# Designing a minibinder against a Bacillales histidine phosphatase family protein

Target sequence: MTSICLIRHGETDWNKKGILQGTKDTPLNSNGIIQAHQCSEFLKNSQWDILATSPLQRAKQTAQIINNNHNIPLIEVKKFMERHYGDAEGMTVEERNTKFPDQKYRDQETWTDLQERSMEGLYELHERFTNQKILLVSHGAVINAILATLSNGEIGTGKTVLRNTCMNHLHFHGKWSIEQYNVVSHLSQYNDQENIVHY

Starting binder sequence: MSDEPTSAAELFDDVLRRLRESPEAAREAVRRLVRYLDEIGDEDLAIGVADAFRDAPGGEAGDALARAVLTRDPSLFDQLR

The two are predicted to dock like this:
């Protein structure tokens, strides 16, 4: 049985400021580094075979920090890059409202294309690392696309607030399925933060 | 604590539920959702919510909801009759 723990990268300054990132190569901020270390500490008592990551800096930094406690092979997988938001990338809400009054962005990756490449990536990981335990660091839109596809729309897309460094446990048993999603128990030592303590 | 919806999913579903009654009935639910998204500040989530509304209910109502969410301006929905 192939298993994946799918992790959203740590916080960036653009997350905090509400700036649309997409394929822009932003780094973790200081809080994001702390989050990645907390995630690494939580995972250190479990065994993993491979660490896969989006090539974007914020995901790769998160993966490298997690790997400090595991020292397993680290690979980059382009299929897990964040959704491309076209010419809206790098813009605040106010800038997009001014530039795109219809809120339609040139060259934005479609939801269907995002779902397709994300699922192709999961099947490729299964084929390449059959019956192995995989850590995968990716992005909010990618993880939501996977969750929506695997749940037939019950979770993910527009319904799930994925926290930075949240964990989502998937397994392959003839098909990919969700065991747990949006797990943030490693962040519970910051219980007073609304984004960490979900309700 | 509060009896109000407290998650993106609950707020989204509340908008759709009240919209089945009328656009007027949904106006406060739309404001709550927009306020929640503004507080979260997650643009990936906001775009996902907008895509979901353009898919269901779709049409004119779906577009008005998507634009209200993406602009953070619920008054764009108030004009729907």
């Amino acid at each position: 049985m192939t298993s994946i723990c799918l992790i959203r990268h740590g916080e960036t300054d653009w997350n905090k400021k509400g700036i649309l990132q997409g394929t822009k190569d932003t780094p973790l901020n200081s809080n994001g580094i702390i989050q990645a270390h907390q995630c690494s500490e939580f995972l250190k008592n479990s065994q993993w075979d491979i660490l896969a990551t989006s090539p974007l800096q914020r995901a790769k930094q998160t993966a490298q920090i997690i790997n400090n406690n595991h020292n397993i092979p680290l690979i980059e997988v382009k299929k897990f890059m964040e959704r491309h938001y076209g010419d809206a990338e790098g813009m605040t809400v106010e800038e997009r409202n001014t530039k795109f009054p219809d809120q339609k962005y040139r060259d934005q990756e479609t939801w269907t294309d995002l779902q397709e490449r994300s699922m192709e990536g999961l099947y490729e990981l299964h084929e390449r690392f059959t019956n192995q335990k995989i850590l995968l660091v990716s992005h909010g839109a990618v993880i939501n696309a996977i969750l929506a596809t695997l749940s037939n729309g019950e979770i993910g897309t527009g319904k799930t607030v994925l926290r930075n460094t949240c964990m989502n446990h998937l397994h392959f048993h003839g098909k990919w399925s969700i065991e747990q999603y949006n797990v943030v128990s490693h962040l519970s030592q910051y219980n007073d933060q609304e984004n960490i303590v979900h309700y | 604590m509060s009896d109000e919806p407290t998650s993106a999913a609950e707020l989204f579903d509340d908008v759709l539920r009240r919209l089945r009654e009328s656009p007027e009935a949904a106006r406060e639910a739309v404001r709550r959702l927009v306020r929640y998204l503004d507080e979260i500040g997650d643009e990936d989530l906001a775009i996902g919510v907008a895509d979901a509304f353009r898919d269901a209910p779709g049409g004119e109502a779906g577009d008005a909801l998507a634009r209200a969410v993406l602009t953070r301006d619920p008054s764009l929905f108030d004009q729907l009759r």

The target is a histidine phosphatase family protein from Bacillales, possibly a single domain of it, and the binder is a helical miniprotein of 81 residues. The structures and outcomes described here are all computed predictions, with no binding measurements behind them.

The site on the target consists mostly of loops. In the starting design, the binder's helix 3 and the loop before it bring acidic residues to the target's R8, R83 and R96, and lie against its L20 and Y85. Binder helices 1, 2 and 3 meet the target loop carrying G158, K159 and V161, while helix 4 reaches the target's N97 and Q103. Each step edits the best design so far and is compared with it.

## The binder's acidic stretch and its neighbours

Q: Step 1 makes the edit D42Q in the loop before helix 3, where D42 forms a salt bridge with the target's R8. What happens when an amide replaces the acid?

A: Predicted binding is greatly reduced, and the binder no longer has a reliable placement on the target. Glutamine can form hydrogen bonds, but it is longer than aspartate and uncharged, so the likely cause is the lost charge pairing with R8. D42 stays.

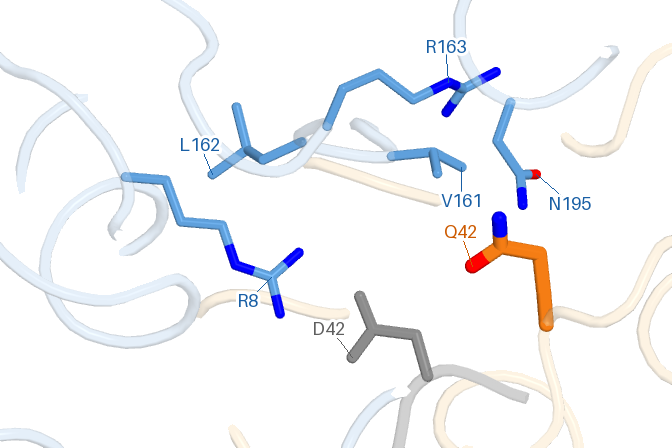
D42Q overlaid on the earlier design's pose, with the old side chain in gray, the new one in orange, and target residues including R8, V161 and R163 in blue. These views use one predicted model apiece and draw its polar contacts as dashes; the text goes by what most predictions agree on, which may be fewer bonds.

Q: Step 2 combines F12L in helix 1 with E43K and V49N in helix 3. F12 touches the target's K159, and V49 its G158. E43 lies against the target's G18 and L20 and forms a salt bridge with its R96. How does the combination fare?

A: It sharply reduces predicted binding, leaving no dependable model of the complex. A lysine at 43 could repel R96, and the other edits remove nonpolar surface beside G158 and K159. Since they come together, no single edit can take the blame, and none is kept.

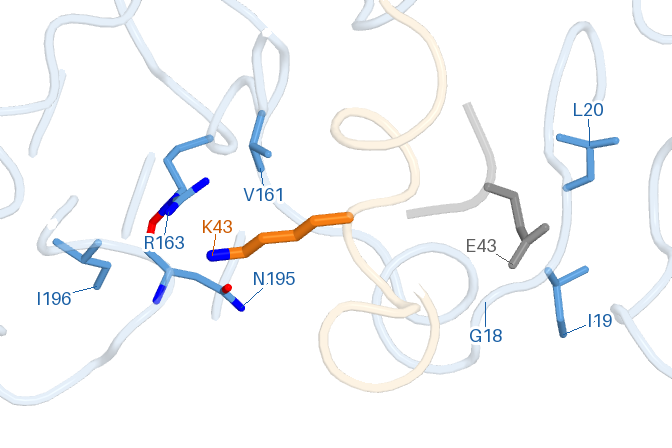
E43K overlaid on the earlier pose, near target residues G18, I19, L20 and R163.

Q: Step 3 returns to the aspartate paired with the target's R8. What does D42H do?

A: Again predicted binding is greatly reduced, and the binder's position becomes uncertain. Histidine is bulkier and mostly neutral. Taken with glutamine, it suggests that this position needs a negative charge facing R8, perhaps on a short side chain. The starting design remains the best so far.

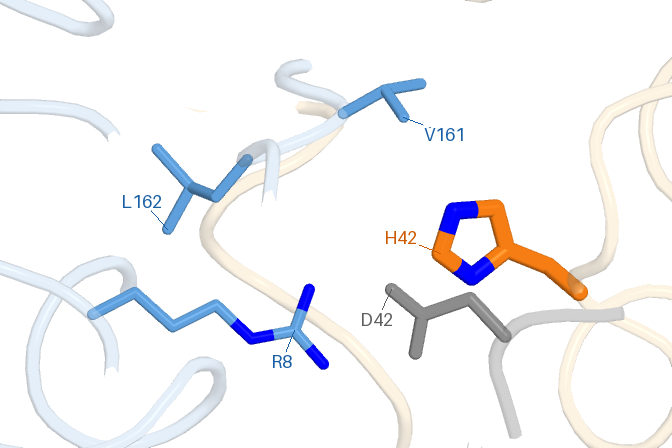
D42H overlaid on the earlier pose, with target residues R8, V161 and L162.

## Helix 4 opposite the target's N97

Q: Step 4 is T71N in helix 4. T71 hydrogen bonds through its backbone to the target's N97 and rests against both N97 and Q103. How does a different polar side chain do here?

A: Predicted binding is reduced by a wide margin, with no trustworthy bound arrangement. Asparagine has the same backbone groups to offer, so the trouble may be that its larger amide fits poorly beside N97 and Q103. The edit is dropped.

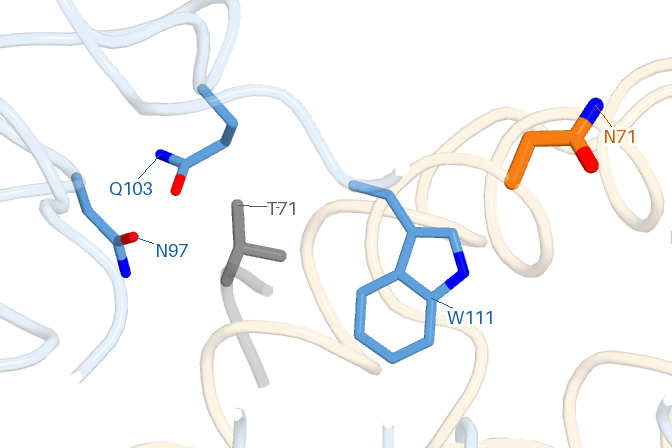
T71N overlaid on the earlier pose, with target residues N97, Q103 and W111.

Q: Step 5 tries T71V at the same spot beside the target's N97 and Q103. Valine has nearly the shape of threonine, with a methyl in place of the hydroxyl. What follows?

A: A large reduction in predicted binding follows, and the complex cannot be modelled with confidence. Because size hardly changes, the result suggests that the hydroxyl matters in these polar surroundings. T71 stays.

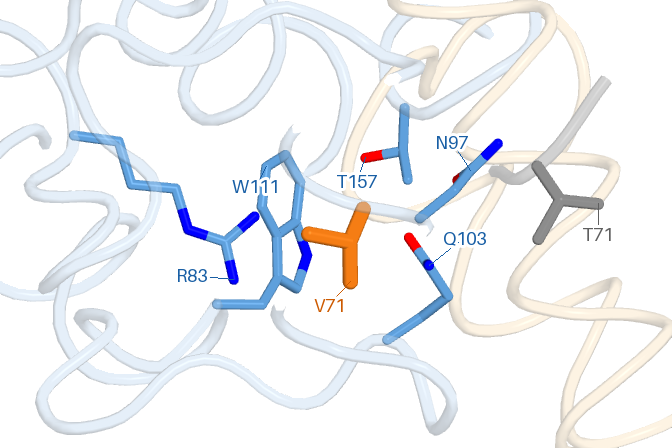
T71V overlaid on the earlier pose, among target residues including N97, Q103 and W111.

## The N-terminal loop and the start of helix 3

Q: Step 6 makes S7I in the binder's N-terminal loop, where S7 has no lasting contact with the target. Does the edit matter?

A: Yes, predicted binding is reduced. I7 makes no lasting contact either, so the contacts do not explain the result. Serine often caps the start of a helix, and an effect on the binder's own fold is one possibility. S7 is retained.

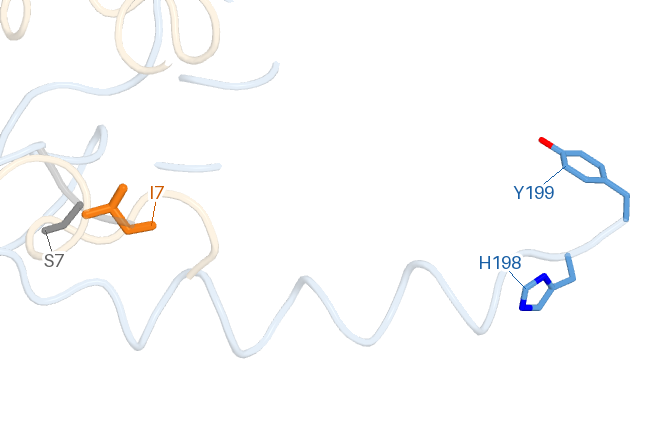
S7I, with target residues H198 and Y199.

Q: Step 7 is D44R in helix 3. D44 touches the target's Y85 and hydrogen bonds to it, but also sits near the like charge of the target's E82. What does reversing the charge do?

A: Predicted binding is greatly reduced, and no convincing placement emerges. Arginine could in principle pair with E82, but it is much longer, may disturb the bond to Y85, and brings positive charge into a site already rich in arginine. One nearby like charge seems a poor guide to the whole environment. D44 stays.

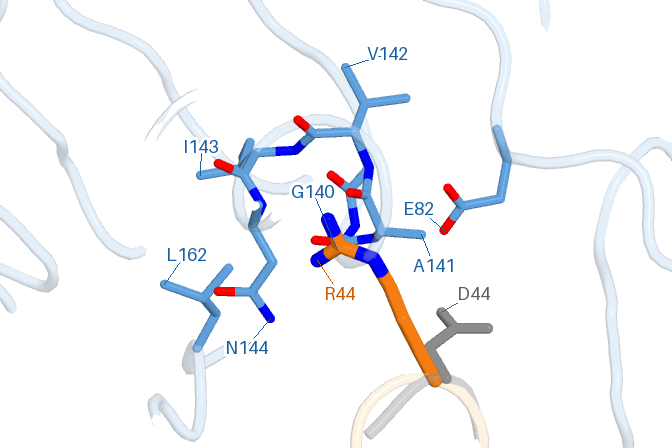
D44R overlaid on the earlier pose, with target residues including E82, H139 and N144.

Q: Step 8 makes T6M in the N-terminal loop, where T6 leans on the target's last residue, Y199. What comes of the longer, nonpolar side chain?

A: Predicted binding is essentially unchanged. M6 has no persistent target contact. Elsewhere, the binder's E43 loses its close fit against the target's L20 and R96, as does D44 against the target's Y85, although their polar bonds remain. These particular packing contacts may therefore contribute little. The edit is not carried forward.

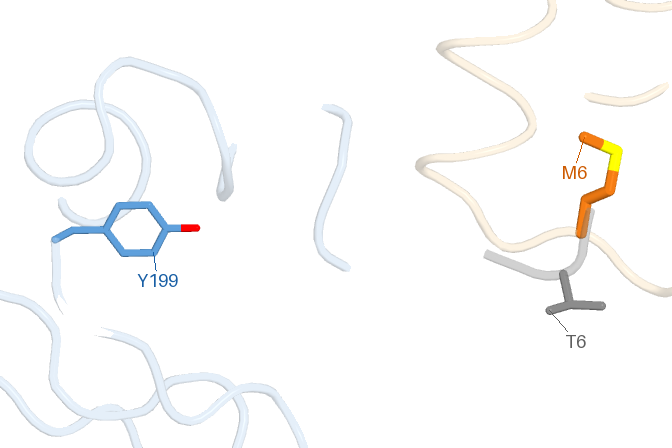
T6M, with target residue Y199.

## The target's surface from N97 to K104

Q: Step 9 is L70I in helix 4, where L70 rests against the target's Q103. How does an isomer of the same side chain fare?

A: It greatly reduces predicted binding, and the binder's placement is no longer reliable. Isoleucine branches closer to the backbone, which may spoil the fit against Q103 or the packing of helix 4 itself. L70 is kept.

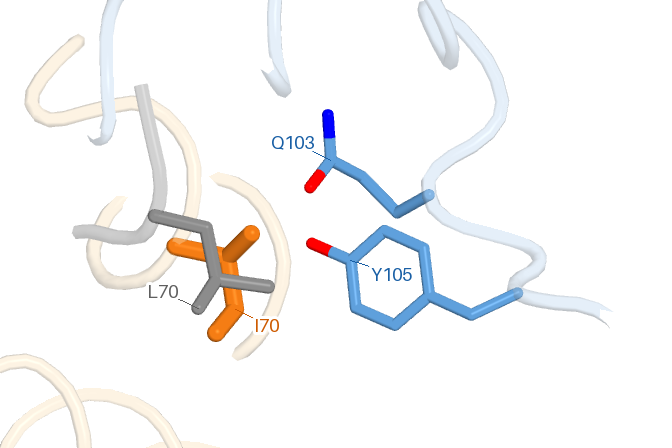
L70I, with target residues Q103 and Y105.

Q: Step 10 makes T71S, removing a methyl from the threonine that touches the target's N97 and Q103 and bonds to N97 through its backbone. What is the result?

A: Predicted binding is greatly improved, and this becomes the best design so far. S71 keeps the backbone hydrogen bond but no longer presses against N97 and Q103. The binder's R54 now hydrogen bonds to the backbone of the target's D102 and lies against its K104, and the binder's R67 also reaches D102. Meanwhile, binder E43 loses packing with the target's L20 and R96.

A plausible reading is that shedding the methyl while keeping the hydroxyl lets helices 3 and 4 settle against this target loop. Neither asparagine nor valine offers that combination.

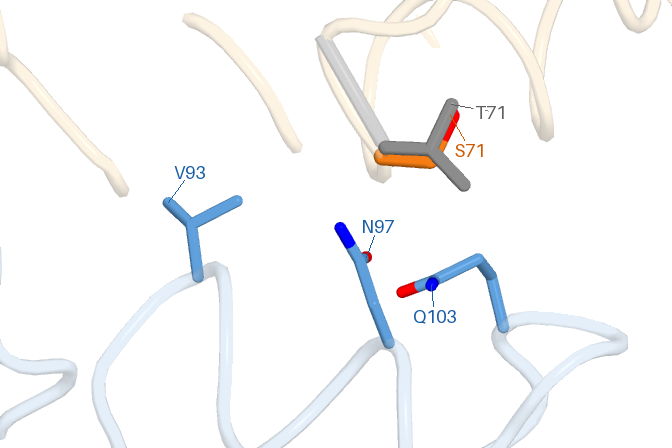
T71S, with target residues V93, N97 and Q103.

Q: Step 11 adds R54Y to the design carrying S71. R54, in helix 3, bonds to the backbone of the target's D102 and touches its K104. How does tyrosine compare?

A: With tyrosine, predicted binding is reduced. Y54 forms a hydrogen bond to K104, but the bond to D102 and the packing against K104 are gone. Arginine's flexible reach to the target backbone is probably worth more than the replacement bond, and R54 stays.

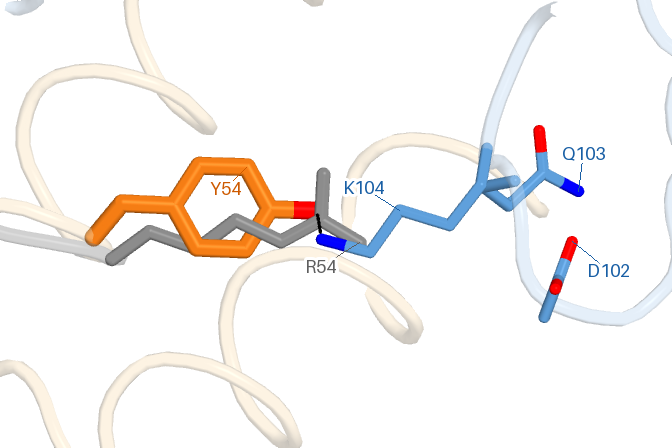
R54Y, with target residues D102, Q103 and K104.

Q: Step 12 is S71A. The serine's contact with the target is its backbone hydrogen bond to N97. What happens when the side chain shrinks further?

A: Predicted binding is sharply reduced, with no well-defined complex. Small size alone is evidently insufficient. As with valine, the missing hydroxyl is the likely cause, although the modelled contacts show no target partner for it. S71 is retained.

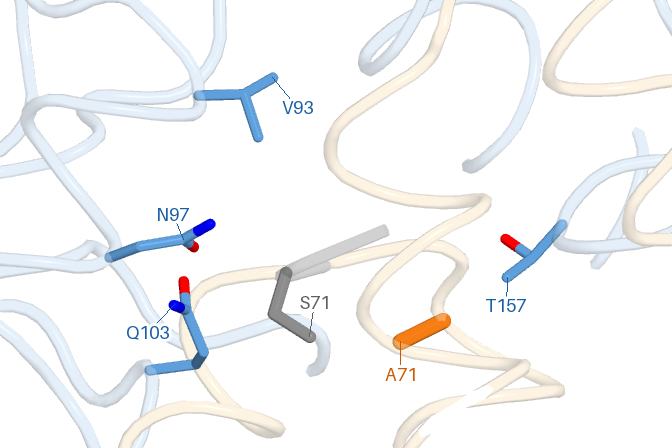
S71A overlaid on the earlier pose, with target residues including V93, N97 and Q103.

## Around the target's K159 loop

Q: Step 13 combines A8Q, A9E and S71H. Both alanines sit in helix 1 against the target's K159, while S71 makes its backbone bond to the target's N97. What do three larger, polar side chains do?

A: Together they greatly reduce predicted binding, and the binder cannot be placed reliably. Histidine at 71 is a reasonable suspect given the other edits there, but crowding beside K159 could also contribute, even though glutamate can pair with lysine. The effects cannot be separated, and all three edits are dropped.

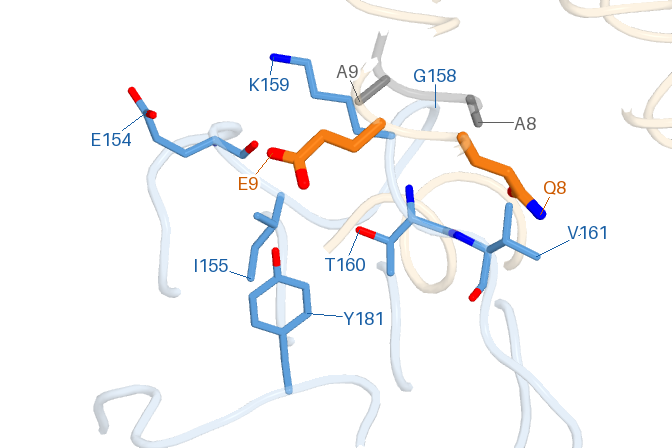
A8Q and A9E overlaid on the earlier pose, with target residues including E154, G158, K159 and T160.

Q: Step 14 makes A52R in helix 3, where A52 only grazes the target's T157. How does a long, positive side chain fare?

A: Predicted binding is improved, and A52R joins T71S in the best design so far. R52 lies along the target's G158 and K159, despite sharing the lysine's positive charge. Its length probably lets it cover loop surface that alanine cannot reach, outweighing the repulsion.

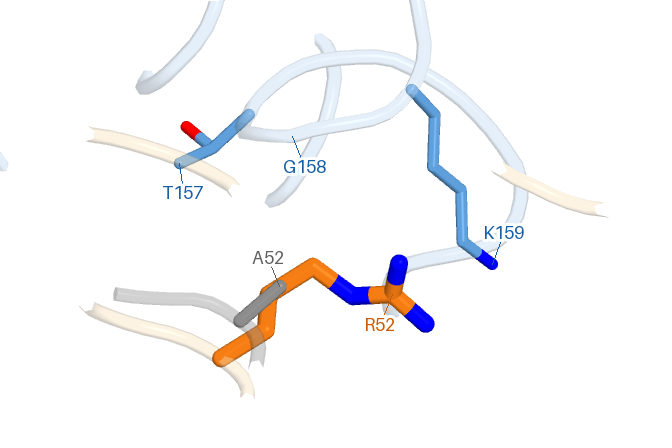
A52R, with target residues T157, G158 and K159.

Q: Step 15 tries S7T just before helix 1, where the serine still makes no regular contact with the target. What changes?

A: Predicted binding is about unchanged, and T7 likewise finds no steady partner. Threonine keeps a hydroxyl that isoleucine lacks, which would fit a local structural role for this position, though the contacts cannot confirm it. S7 stays.

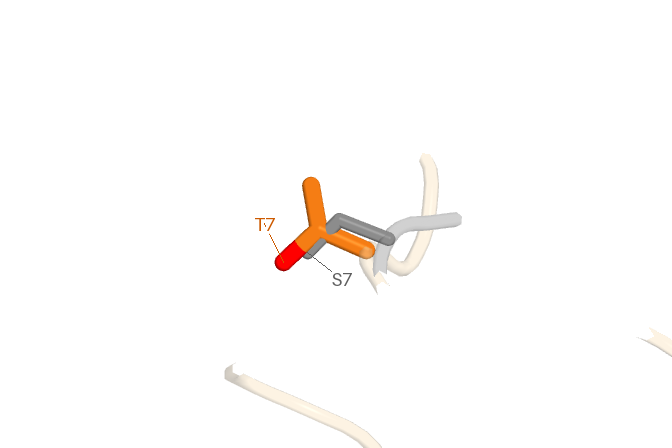
S7T, with no target residue near enough to be drawn.

Q: Step 16 combines I40L in helix 2 with L45F and I47V in helix 3. I40 only brushes the target's V161, L45 touches its G158 and K159, and I47 sits against its L20 and Y85. What does reshaping these nonpolar side chains do?

A: The combination improves predicted binding, and all three edits are kept. L40 now rests against V161, F45 spans the target's G158, K159, T160 and V161, and V47 keeps the contacts with L20 and Y85. In helix 1, the binder's F12 gains contact with K159 and D13 forms a salt bridge to it. Binder D44 gains packing against Y85, while R52 loses its contact with G158.

Broader coverage of the target loop is a likely reason, and a flat aromatic ring suits the exposed backbone around a glycine. Still, no edit is tested alone, so the credit belongs to the set.

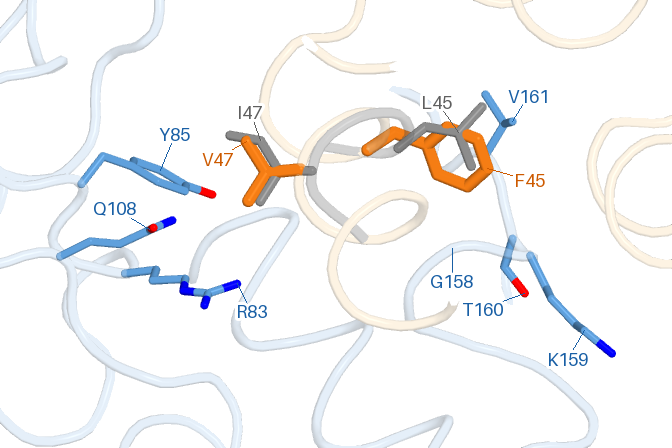
L45F and I47V, with target residues including Y85, G158, K159, T160 and V161.

## The interface as a whole

The best design overall carries I40L, L45F, I47V, A52R and T71S. Its predicted binding is greatly improved over the start, and its interface is modelled with confidence.

Final binder sequence: MSDEPTSAAELFDDVLRRLRESPEAAREAVRRLVRYLDELGDEDFAVGVADRFRDAPGGEAGDALARAVLSRDPSLFDQLR

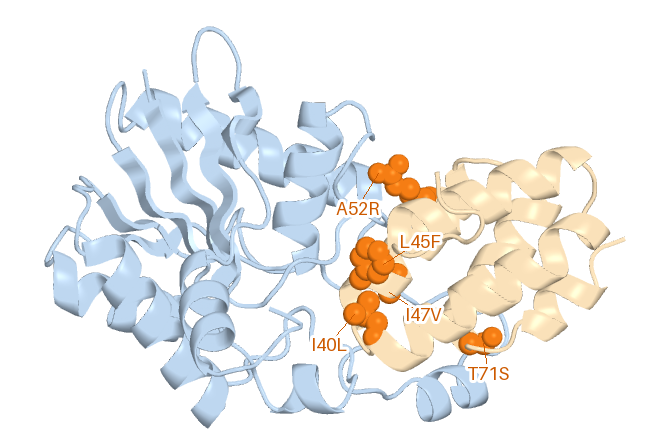
The whole final complex, with the target in pale blue, the binder in pale orange, and side chains that differ from the start as orange spheres.

The predictions favor acidic residues facing the target's arginines. In the final model, binder D42 and D44 pair with R8, E43 with R96, and D51 with R83. The evidence is most direct for D42 and D44, since E43 is changed only alongside other edits and D51 is untested.

Along the target's K159 loop, they favor broad coverage by nonpolar side chains at binder positions 12, 40 and 45, accompanied by the salt bridge from D13. Arginine suits position 52, where in the final model it hydrogen bonds to the backbone of the target's G153, I155 and T157. A nonpolar residue at 47 covers the target's L20 and Y85.

Opposite the target's N97 to K104, they favor arginine at binder position 54, leucine at 70, and a small hydroxyl side chain at 71, with serine well ahead of threonine.

The predictions argue against neutralizing position 42, putting arginine at 44 or tyrosine at 54, using isoleucine at 7 or 70, and enlarging residue 71 or removing its hydroxyl.